# Designing an antibody Fv against a Blautia DUF4406 protein

The target is a DUF4406 domain-containing protein from Blautia.

Target sequence: MKIFISQPMRERSNDEIKAERAELMAAVREQYEHTEELDTFFDNPEWGALMCLAKSIEALSQADAAVFAPGWEKYRGCRIEHQCCVDYGVPILLD

Starting Fv, with heavy (H:) and light (L:) chains each numbered sequentially: VH: EVKLLESGPGLVAPSESLSITCTISGFSLTDHGISWIRQPPGKGLEWLGVIRSSGGTHFNSLFKSRLSITRDNSKSQVFLEMDSLQTDDTAMYYCAKLASADVMDYWGQGTSVTVSS VL: EIVMTQSPKFMSTSIGDRVNITCKATQNVEKLVTWYQQKPGQSPQALIFLASRRLTGVPARFTGSGSGTDFTLTINNVKSEDLADYFCLQIYKGKYTFGSGTKLEIK

The two are predicted to dock like this:
């Protein structure tokens, strides 16, 4: 089962982002078997926000389900990804 | 070849405990969780609980106070324990392998348990 | 606690017919529903997972649909081998609930 993780990236270290992803995947694996995290950790300083979102949505198109990090509602990119899940029928876990 | 086989006591007196062993082959318990299900005669399926590949457990809230699920990975065995059996606990008891998205893709043949004095 | 209300409880049909079996959840379970078939004297077998995806080897005449609270298993062109009990299962948040089951009989 392929899992898409939506989390805020702005003003956070790569270590903080990776630690949060690991925590979220551990919570998913407590509830579901054979979960695979989609590789959505993009670290390209040349990409603007819209390009990062485009890459995230590309990954989301492959997902079986999605998880949204706490506080996702405050971030535009996460809100757009969430609306994509609602409108296109990607299950949202851990909520 | 994936196989699961349940082994239980057959007959249990009321108020006694039930112990069922699920012996698996063709996969590792560290790769796939095991779900326990029962079916009373002529009735539907009732989920009892799960032990995940991680070793974590979850139980149906109706049975949580009476159930324990443990495993021995080196013996490829999962154990279901149920306390304080009554006649309405009479059922066929199954173990099943969990695949992706918690699909129960392989089931044992079941073991019949009758609760009677 | 999530309840799955399955209907009908019994259905008698003819070979070649189309059959719909429904499950309704008491709360949103996303698409986290699996359908099982249990033929007489056998253990259950999975047919459809994530509401609409057929398992390998399941005939295309079995289709699943729905999301949220309302789910349907459809059997097109019913065959004699479809005589079975059918169960929906929700798996939301790692705790499972079966529907009460549907007995399909062939006239």
């Amino acid at each position: 089962m392929k899992i898409f993780i939506s989390q805020p990236m702005r003003e956070r270290s790569n270590d903080e982002i990776k630690a949060e992803r690991a925590e979220l995947m551990a919570a998913v694996r407590e509830q579901y078997e054979h979960t695979e995290e989609l590789d959505t950790f993009f670290d390209n300083p040349e990409w603007g926000a819209l390009m990062c979102l485009a890459k995230s949505i590309e990954a989301l198109s492959q997902a079986d389900a999605a998880v949204f990090a706490p506080g996702w509602e405050k971030y535009r990119g996460c809100r757009i990804e969430h609306q994509c899940c609602v409108d296109y029928g990607v299950p949202i876990l851990l909520d | 070849e994936v196989k699961l086989l349940e082994s239980g006591p057959g007959l249990v007196a009321p108020s006694e405990s039930l112990s069922i062993t699920c012996t698996i082959s063709g996969f590792s318990l560290t790769d796939h969780g095991i779900s326990w299900i029962r079916q009373p005669p002529g009735k539907g399926l009732e989920w009892l609980g799960v032990i995940r590949s991680s070793g974590g457990t979850h139980f149906n809230s109706l049975f949580k106070s009476r159930l324990s699920i443990t495993r021995d990975n080196s013996k490829s065995q999962v154990f279901l324990e149920m306390d304080s059996l009554q006649t309405d606990d009479t059922a066929m008891y199954y173990c099943a392998k969990l695949a992706s998205a918690d699909v129960m893709d392989y089931w044992g043949q079941g073991t019949s348990v009758t609760v009677s004095s | 606690e999530i309840v799955m209300t399955q209907s009908p409880k019994f259905m008698s049909t003819s070979i070649g017919d189309r059959v719909n079996i429904t499950c309704k959840a008491t709360q949103n379970v996303e698409k986290l529903v699996t359908w099982y078939q249990q033929k007489p004297g056998q253990s259950p077998q999975a047919l459809i997972f994530l509401a609409s995806r057929r398992l390998t080897g399941v005939p295309a005449r079995f289709t699943g649909s729905g999301s949220g609270t309302d789910f349907t298993l459809t059997i097109n062109n019913v065959k004699s081998e479809d005589l079975a009990d059918y169960f929906c299962l929700q798996i939301y948040k790692g705790k499972y609930t079966f529907g009460s089951g549907t007995k399909l009989e062939i006239k």

All structures and outcomes here are computed predictions, untested by experiment.

## CDR-H2 and CDR-L1

Round 1 swaps H:G56R and L:L32F, which the model estimates to boost binding. The glycine has no steady contact, whereas arginine packs against target E30 and forms a salt bridge with it. The leucine touches only target Y32, while phenylalanine also reaches target M1, P91 and L93, a largely nonpolar patch suited to an aromatic ring. Either gain could outweigh the contacts lost at target G89 and D95. The pair becomes the working design.

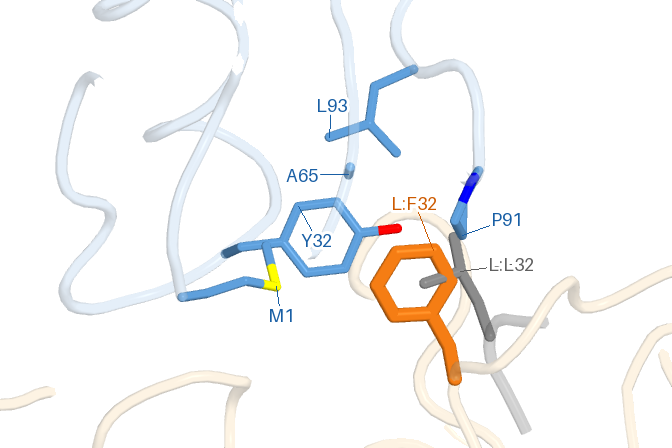
L:L32F beside target M1, Y32, P91 and L93, with the old side chain gray, the new one orange and target residues blue. Each close-up shows one of several predicted models, with close polar atoms joined by dashes; the text counts only contacts that most of the models share.

Round 2 tries H:R56V with L:F32Y, and the predicted hold on the target is far looser than the working design's. The model cannot place this variant reliably, so explanations are guesses. Valine cannot form a salt bridge with target E30, and tyrosine may push a hydroxyl into the nonpolar patch. Both swaps are dropped.

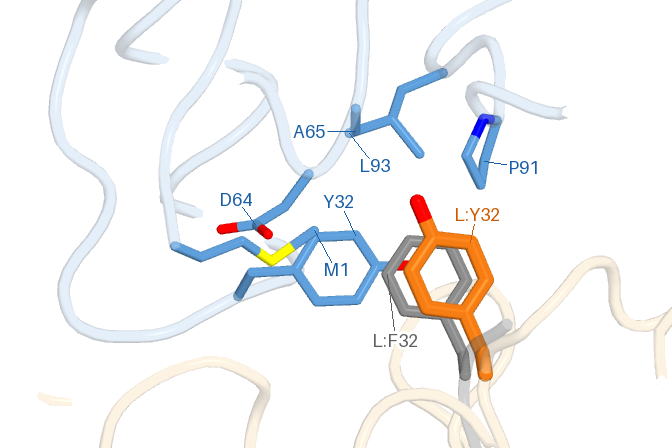
L:F32Y near target M1, Y32, P91 and L93.

Round 3 combines H:D31S, H:S53Y and L:G94L, and the variant is predicted to bind less favorably than the working design. H:S31 keeps the backbone hydrogen bond to target H34, and L:L94 packs against target Q31. The tyrosine gains packing on target R29 but trades the serine's side-chain bond to target E33 for a backbone one. With other contacts shifting too, no single cause stands out, and the working design stays.

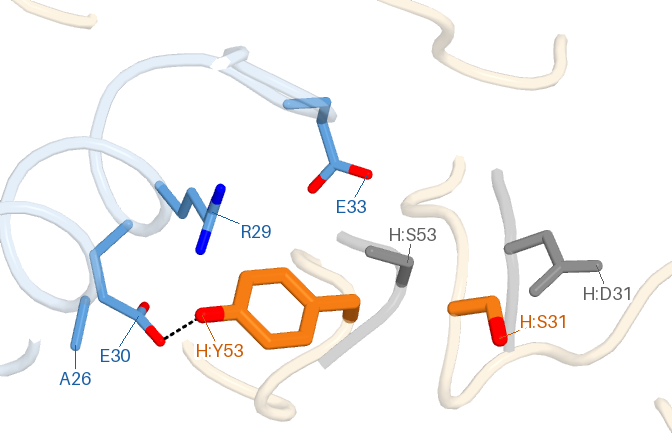
H:S53Y and H:D31S, shown with target R29, E30 and E33.

## CDR-H3 and the surrounding loops

Round 4 applies H:H58A, H:S100D and L:R53K, and binding is expected to go up. The aspartate keeps the serine's hydrogen bond to the target M1 backbone and replaces its bond to target H34 with packing on both residues. Lysine preserves the salt bridge to target D64, while alanine gives up a bond to the target E30 backbone. H:A101 gains a backbone bond with target E33, and L:L50 now touches target M1. A closer fit around M1 may explain the gain, and all three swaps are kept.

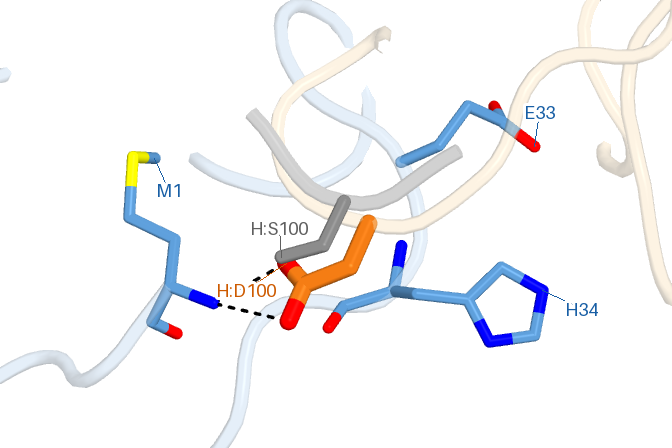
H:S100D with target M1, E33 and H34.

Round 5 pairs H:S53Y with L:E30F, which the model estimates to diminish binding. The tyrosine rests on target R29 but loses both of the serine's hydrogen bonds to target E33. Phenylalanine packs on target P91 as the glutamate does, so its ring finds no new partner. New CDR-H2 contacts with target E30 apparently fail to compensate, and neither swap is kept.

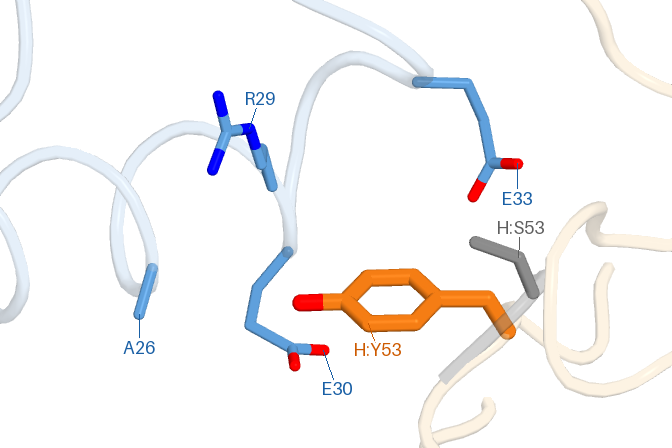
H:S53Y near target R29, E30 and E33.

Round 6 makes H:D102S and L:K31M, and the modelled hold is looser than the working design's. Serine still bonds to the target E33 backbone but lacks the aspartate's packing on target Y32. Methionine packs on target D64 and P91, though it offers no charge to complement D64. H:R52 also loses its salt bridge to target E33 and its contacts with target Q31, a plausible part of the cost. The variant is set aside.

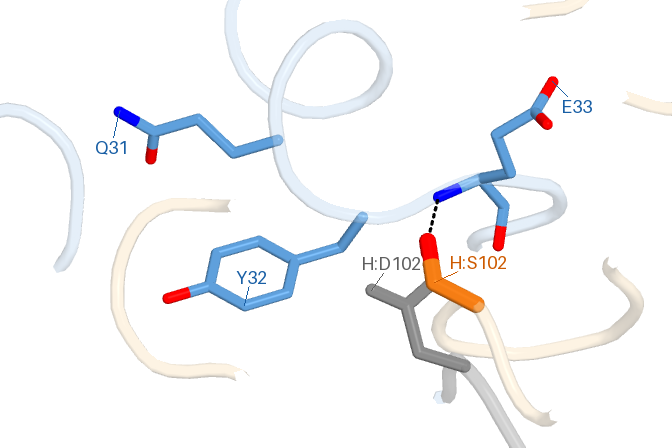
H:D102S with target Q31, Y32 and E33.

Round 7 tests H:A101G with L:E30F, and the simulated complex is less favorable. Glycine retains the backbone bond with target E33 but has no methyl group to rest on target M1, and it may make the loop more flexible. The phenylalanine again touches only target P91. Either swap could be responsible, and both are discarded.

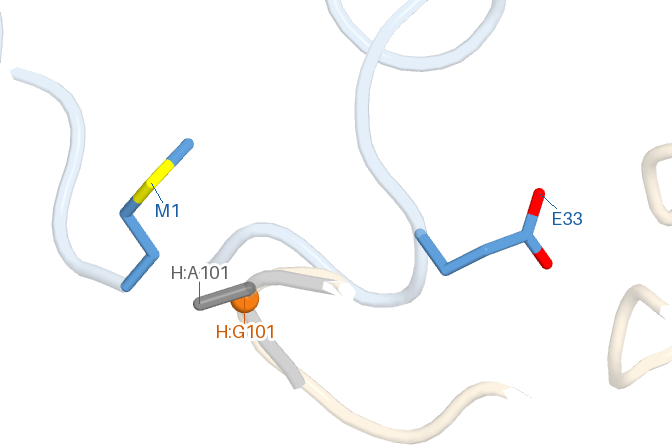
H:A101G with target M1 and E33.

Round 8 applies H:L98M, L:Y92N and L:K93P, and binding is predicted to fall sharply. Methionine only grazes target E33, where leucine packs against it, and L:92 remains marginal to target Y32. Proline packs on target Q31 and Y32 but loses the lysine's backbone hydrogen bond to Y32, consistent with its lack of an amide hydrogen. The backbone bond from H:G33 to target E33 also disappears. These lost anchors probably matter, and the working design stands.

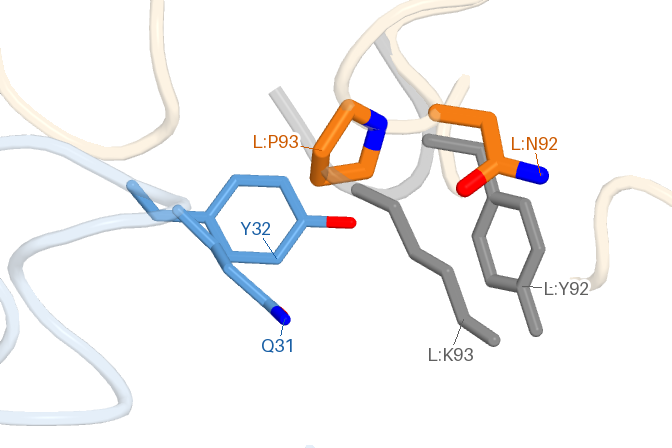
L:K93P and L:Y92N near target Q31 and Y32.

Round 9 swaps H:D31S and L:K31S, which the model estimates to diminish binding greatly. Locally little changes: H:S31 keeps the backbone bond to target H34, and L:S31, like the lysine, only brushes target P91. Farther away, H:D100 releases target M1 and H:A101 loses its backbone bond with target E33. The local contacts do not explain this CDR-H3 disturbance. Neither serine is kept.

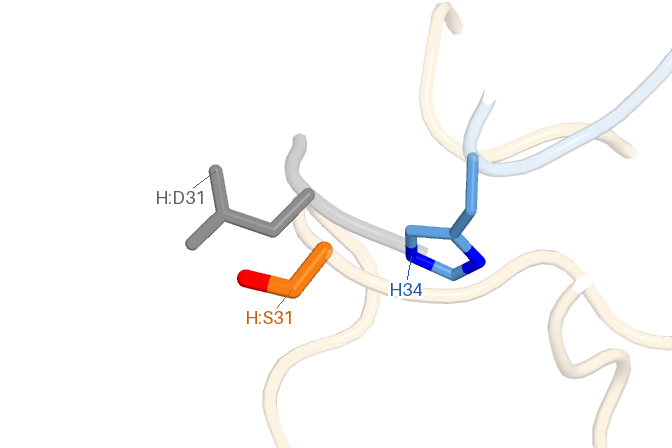
H:D31S beside target H34.

## Around target M1 and D64

Round 10 tries H:D100T with L:F32L, and the predicted hold is about as firm as the working design's. Threonine keeps the bond to the target M1 backbone without the aspartate's packing. Leucine touches only target Y32, while L:E30 and L:K31 gain contacts with target I92 and G89. These gains may offset the losses, so the phenylalanine is not indispensable here. The working design is unchanged.

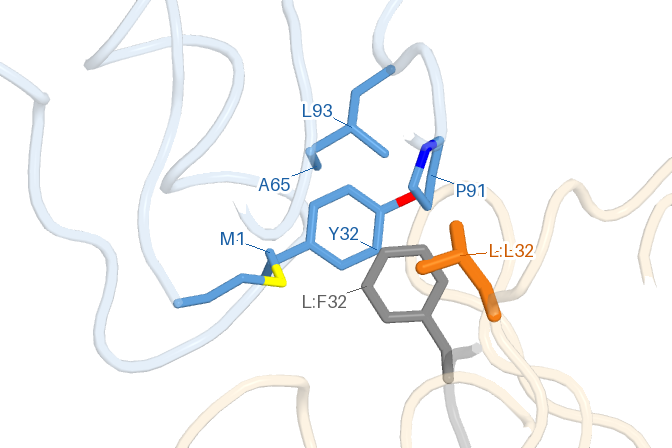
L:F32L near target M1, Y32, P91 and L93.

Round 11 combines H:S53N, H:D100F and H:A101E, and simulations predict that the variant binds far less favorably than the working design. No trustworthy pose emerges. All three original residues make hydrogen bonds to target E33 or M1. Phenylalanine might crowd M1, and glutamate would bring negative charge close to E33, but these are only inferences. All three swaps are dropped.

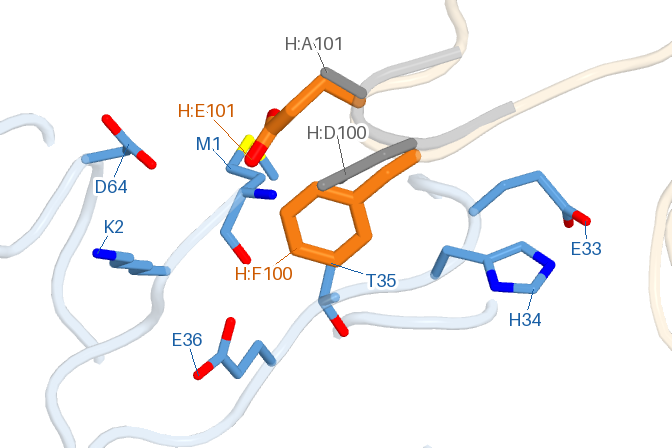
H:D100F and H:A101E laid onto the earlier design's pose, near target M1, E33 and H34.

Round 12 applies L:K31R and L:L50M, and binding is expected to go down. Arginine packs on target P91, which the lysine only skims. Methionine keeps the leucine's contact with target M1 but loses that with target D64. The branched leucine may fit this spot better, although the arginine could equally be responsible. Neither is carried forward.

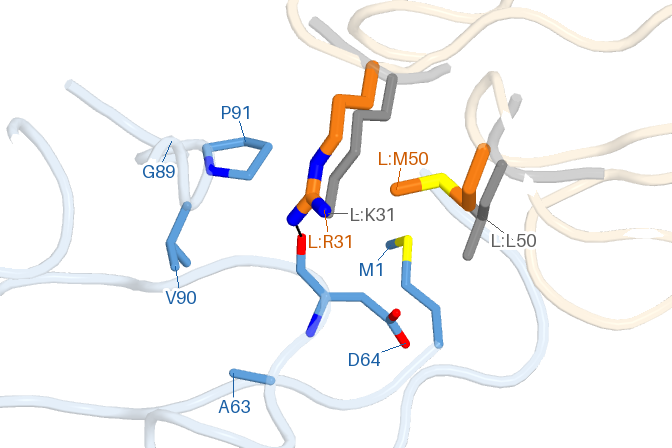
L:K31R and L:L50M with target M1, D64 and P91.

## The target's helix end and E33 loop

Round 13 pairs H:S53Y with H:R56K, which the model estimates to boost binding. The tyrosine now packs on target R29 and E33, hydrogen-bonds to target E30 and keeps the backbone bond to E33. Lysine packs on E30 without the arginine's salt bridge, and H:R52 and H:S54 gain contacts with E30. H:S53Y accompanies losses in rounds 3 and 5, so its value seems to depend on the accompanying swaps. This pair joins the working design.

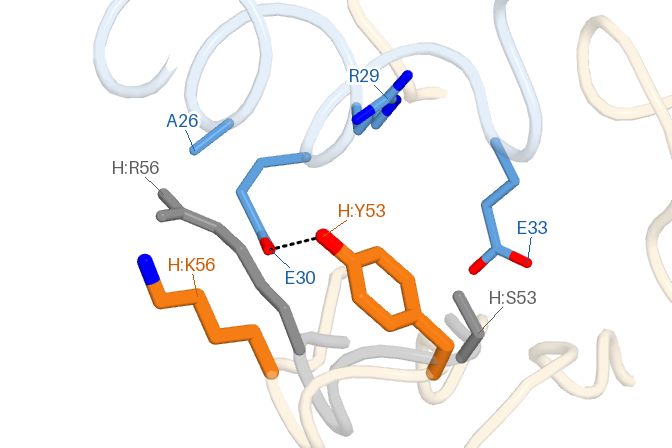
H:S53Y and H:R56K with target R29, E30 and E33.

Round 14 makes H:K56F and H:D102Y, and the modelled hold is far looser than the working design's. The variant has no dependable pose. Phenylalanine removes a positive charge beside target E30, and tyrosine may be too bulky where the aspartate packs on target Y32 and bonds to the E33 backbone. Both are discarded.

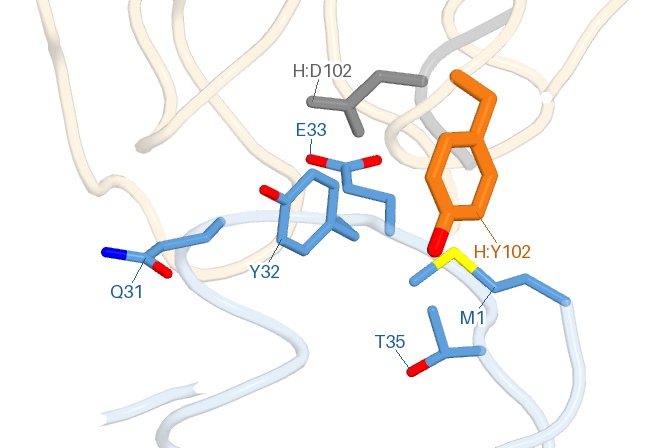
H:D102Y laid onto the earlier design's pose, near target Q31, Y32 and E33.

Round 15 tests H:K56R with L:Y96K, and the simulated complex is more favorable. Arginine packs on target E30 just as lysine does, and neither residue at L:96 makes steady contact with the target. The contacts therefore leave the gain unexplained. Both swaps are kept, and H:Y53 now sits alongside H:R56, so it does not appear to need the lysine.

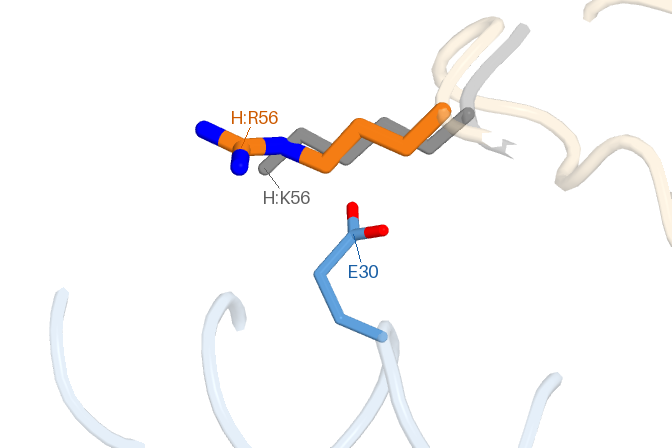
H:K56R beside target E30.

Round 16 applies H:H32N and H:S54L, and binding is predicted to go down. Asparagine loses the histidine's hydrogen bond and packing with target H34, and leucine cannot replace the serine's bond to target E30. H:R52 also loses its salt bridge to target E33, and H:Y53 leaves target R29. The thinner polar network probably explains the decline, and the working design stays.

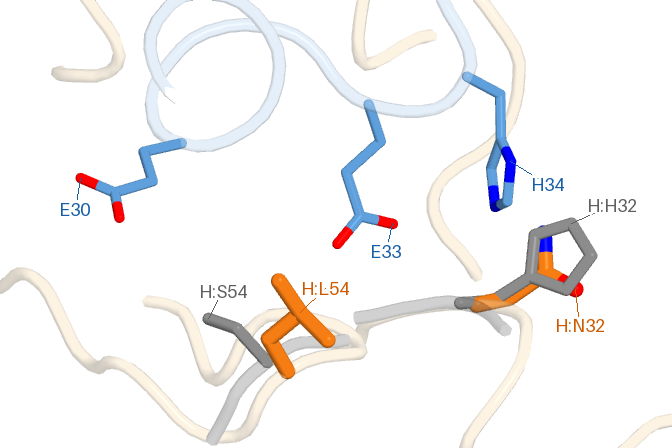
H:H32N and H:S54L with target E30, E33 and H34.

## The whole interface

The best design is the round 15 variant, carrying H:S53Y, H:G56R, H:H58A, H:S100D, L:L32F, L:R53K and L:Y96K. It has a confidently modelled interface and is predicted to bind far better than the start.

Final sequence: VH: EVKLLESGPGLVAPSESLSITCTISGFSLTDHGISWIRQPPGKGLEWLGVIRYSGRTAFNSLFKSRLSITRDNSKSQVFLEMDSLQTDDTAMYYCAKLADADVMDYWGQGTSVTVSS VL: EIVMTQSPKFMSTSIGDRVNITCKATQNVEKFVTWYQQKPGQSPQALIFLASKRLTGVPARFTGSGSGTDFTLTINNVKSEDLADYFCLQIYKGKKTFGSGTKLEIK

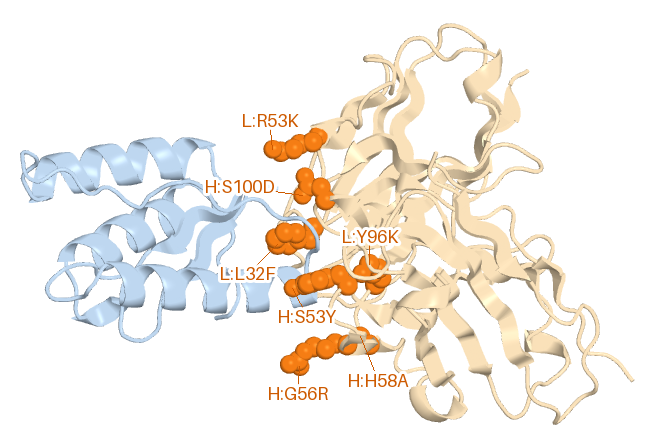
The whole final complex, with the target pale blue, the binder pale orange and side chains that differ from the start as orange spheres.

## What this target wants

The predictions favor a hydrogen-bond network along target Y32, E33 and H34. Backbone groups of H:D31, H:G33, H:Y53, H:A101 and L:K93 anchor this loop, supported by the side chains of H:H32, H:L98 and H:D102. They also favor positive side chains facing the target's acids: H:R52 at E33, arginine or lysine at H:56 by E30, and L:K31 and L:K53, which both form salt bridges with D64 in the final model.

Small polar residues suit H:54 and H:100, where they bond to target E30 and the M1 backbone. Nonpolar residues suit the patch around target M1 and Y32: phenylalanine or leucine at L:32, leucine at L:50 and alanine at H:101. Tyrosine at H:53 can cover target R29, but its benefit depends on context.

The predictions argue against proline at L:93, large side chains at H:100 to H:102, hydrophobic residues at H:54 or H:56, tyrosine at L:32, phenylalanine at L:30, and replacing H:D31 or L:K31. Every round changes several residues together, so these preferences are inferred from combinations.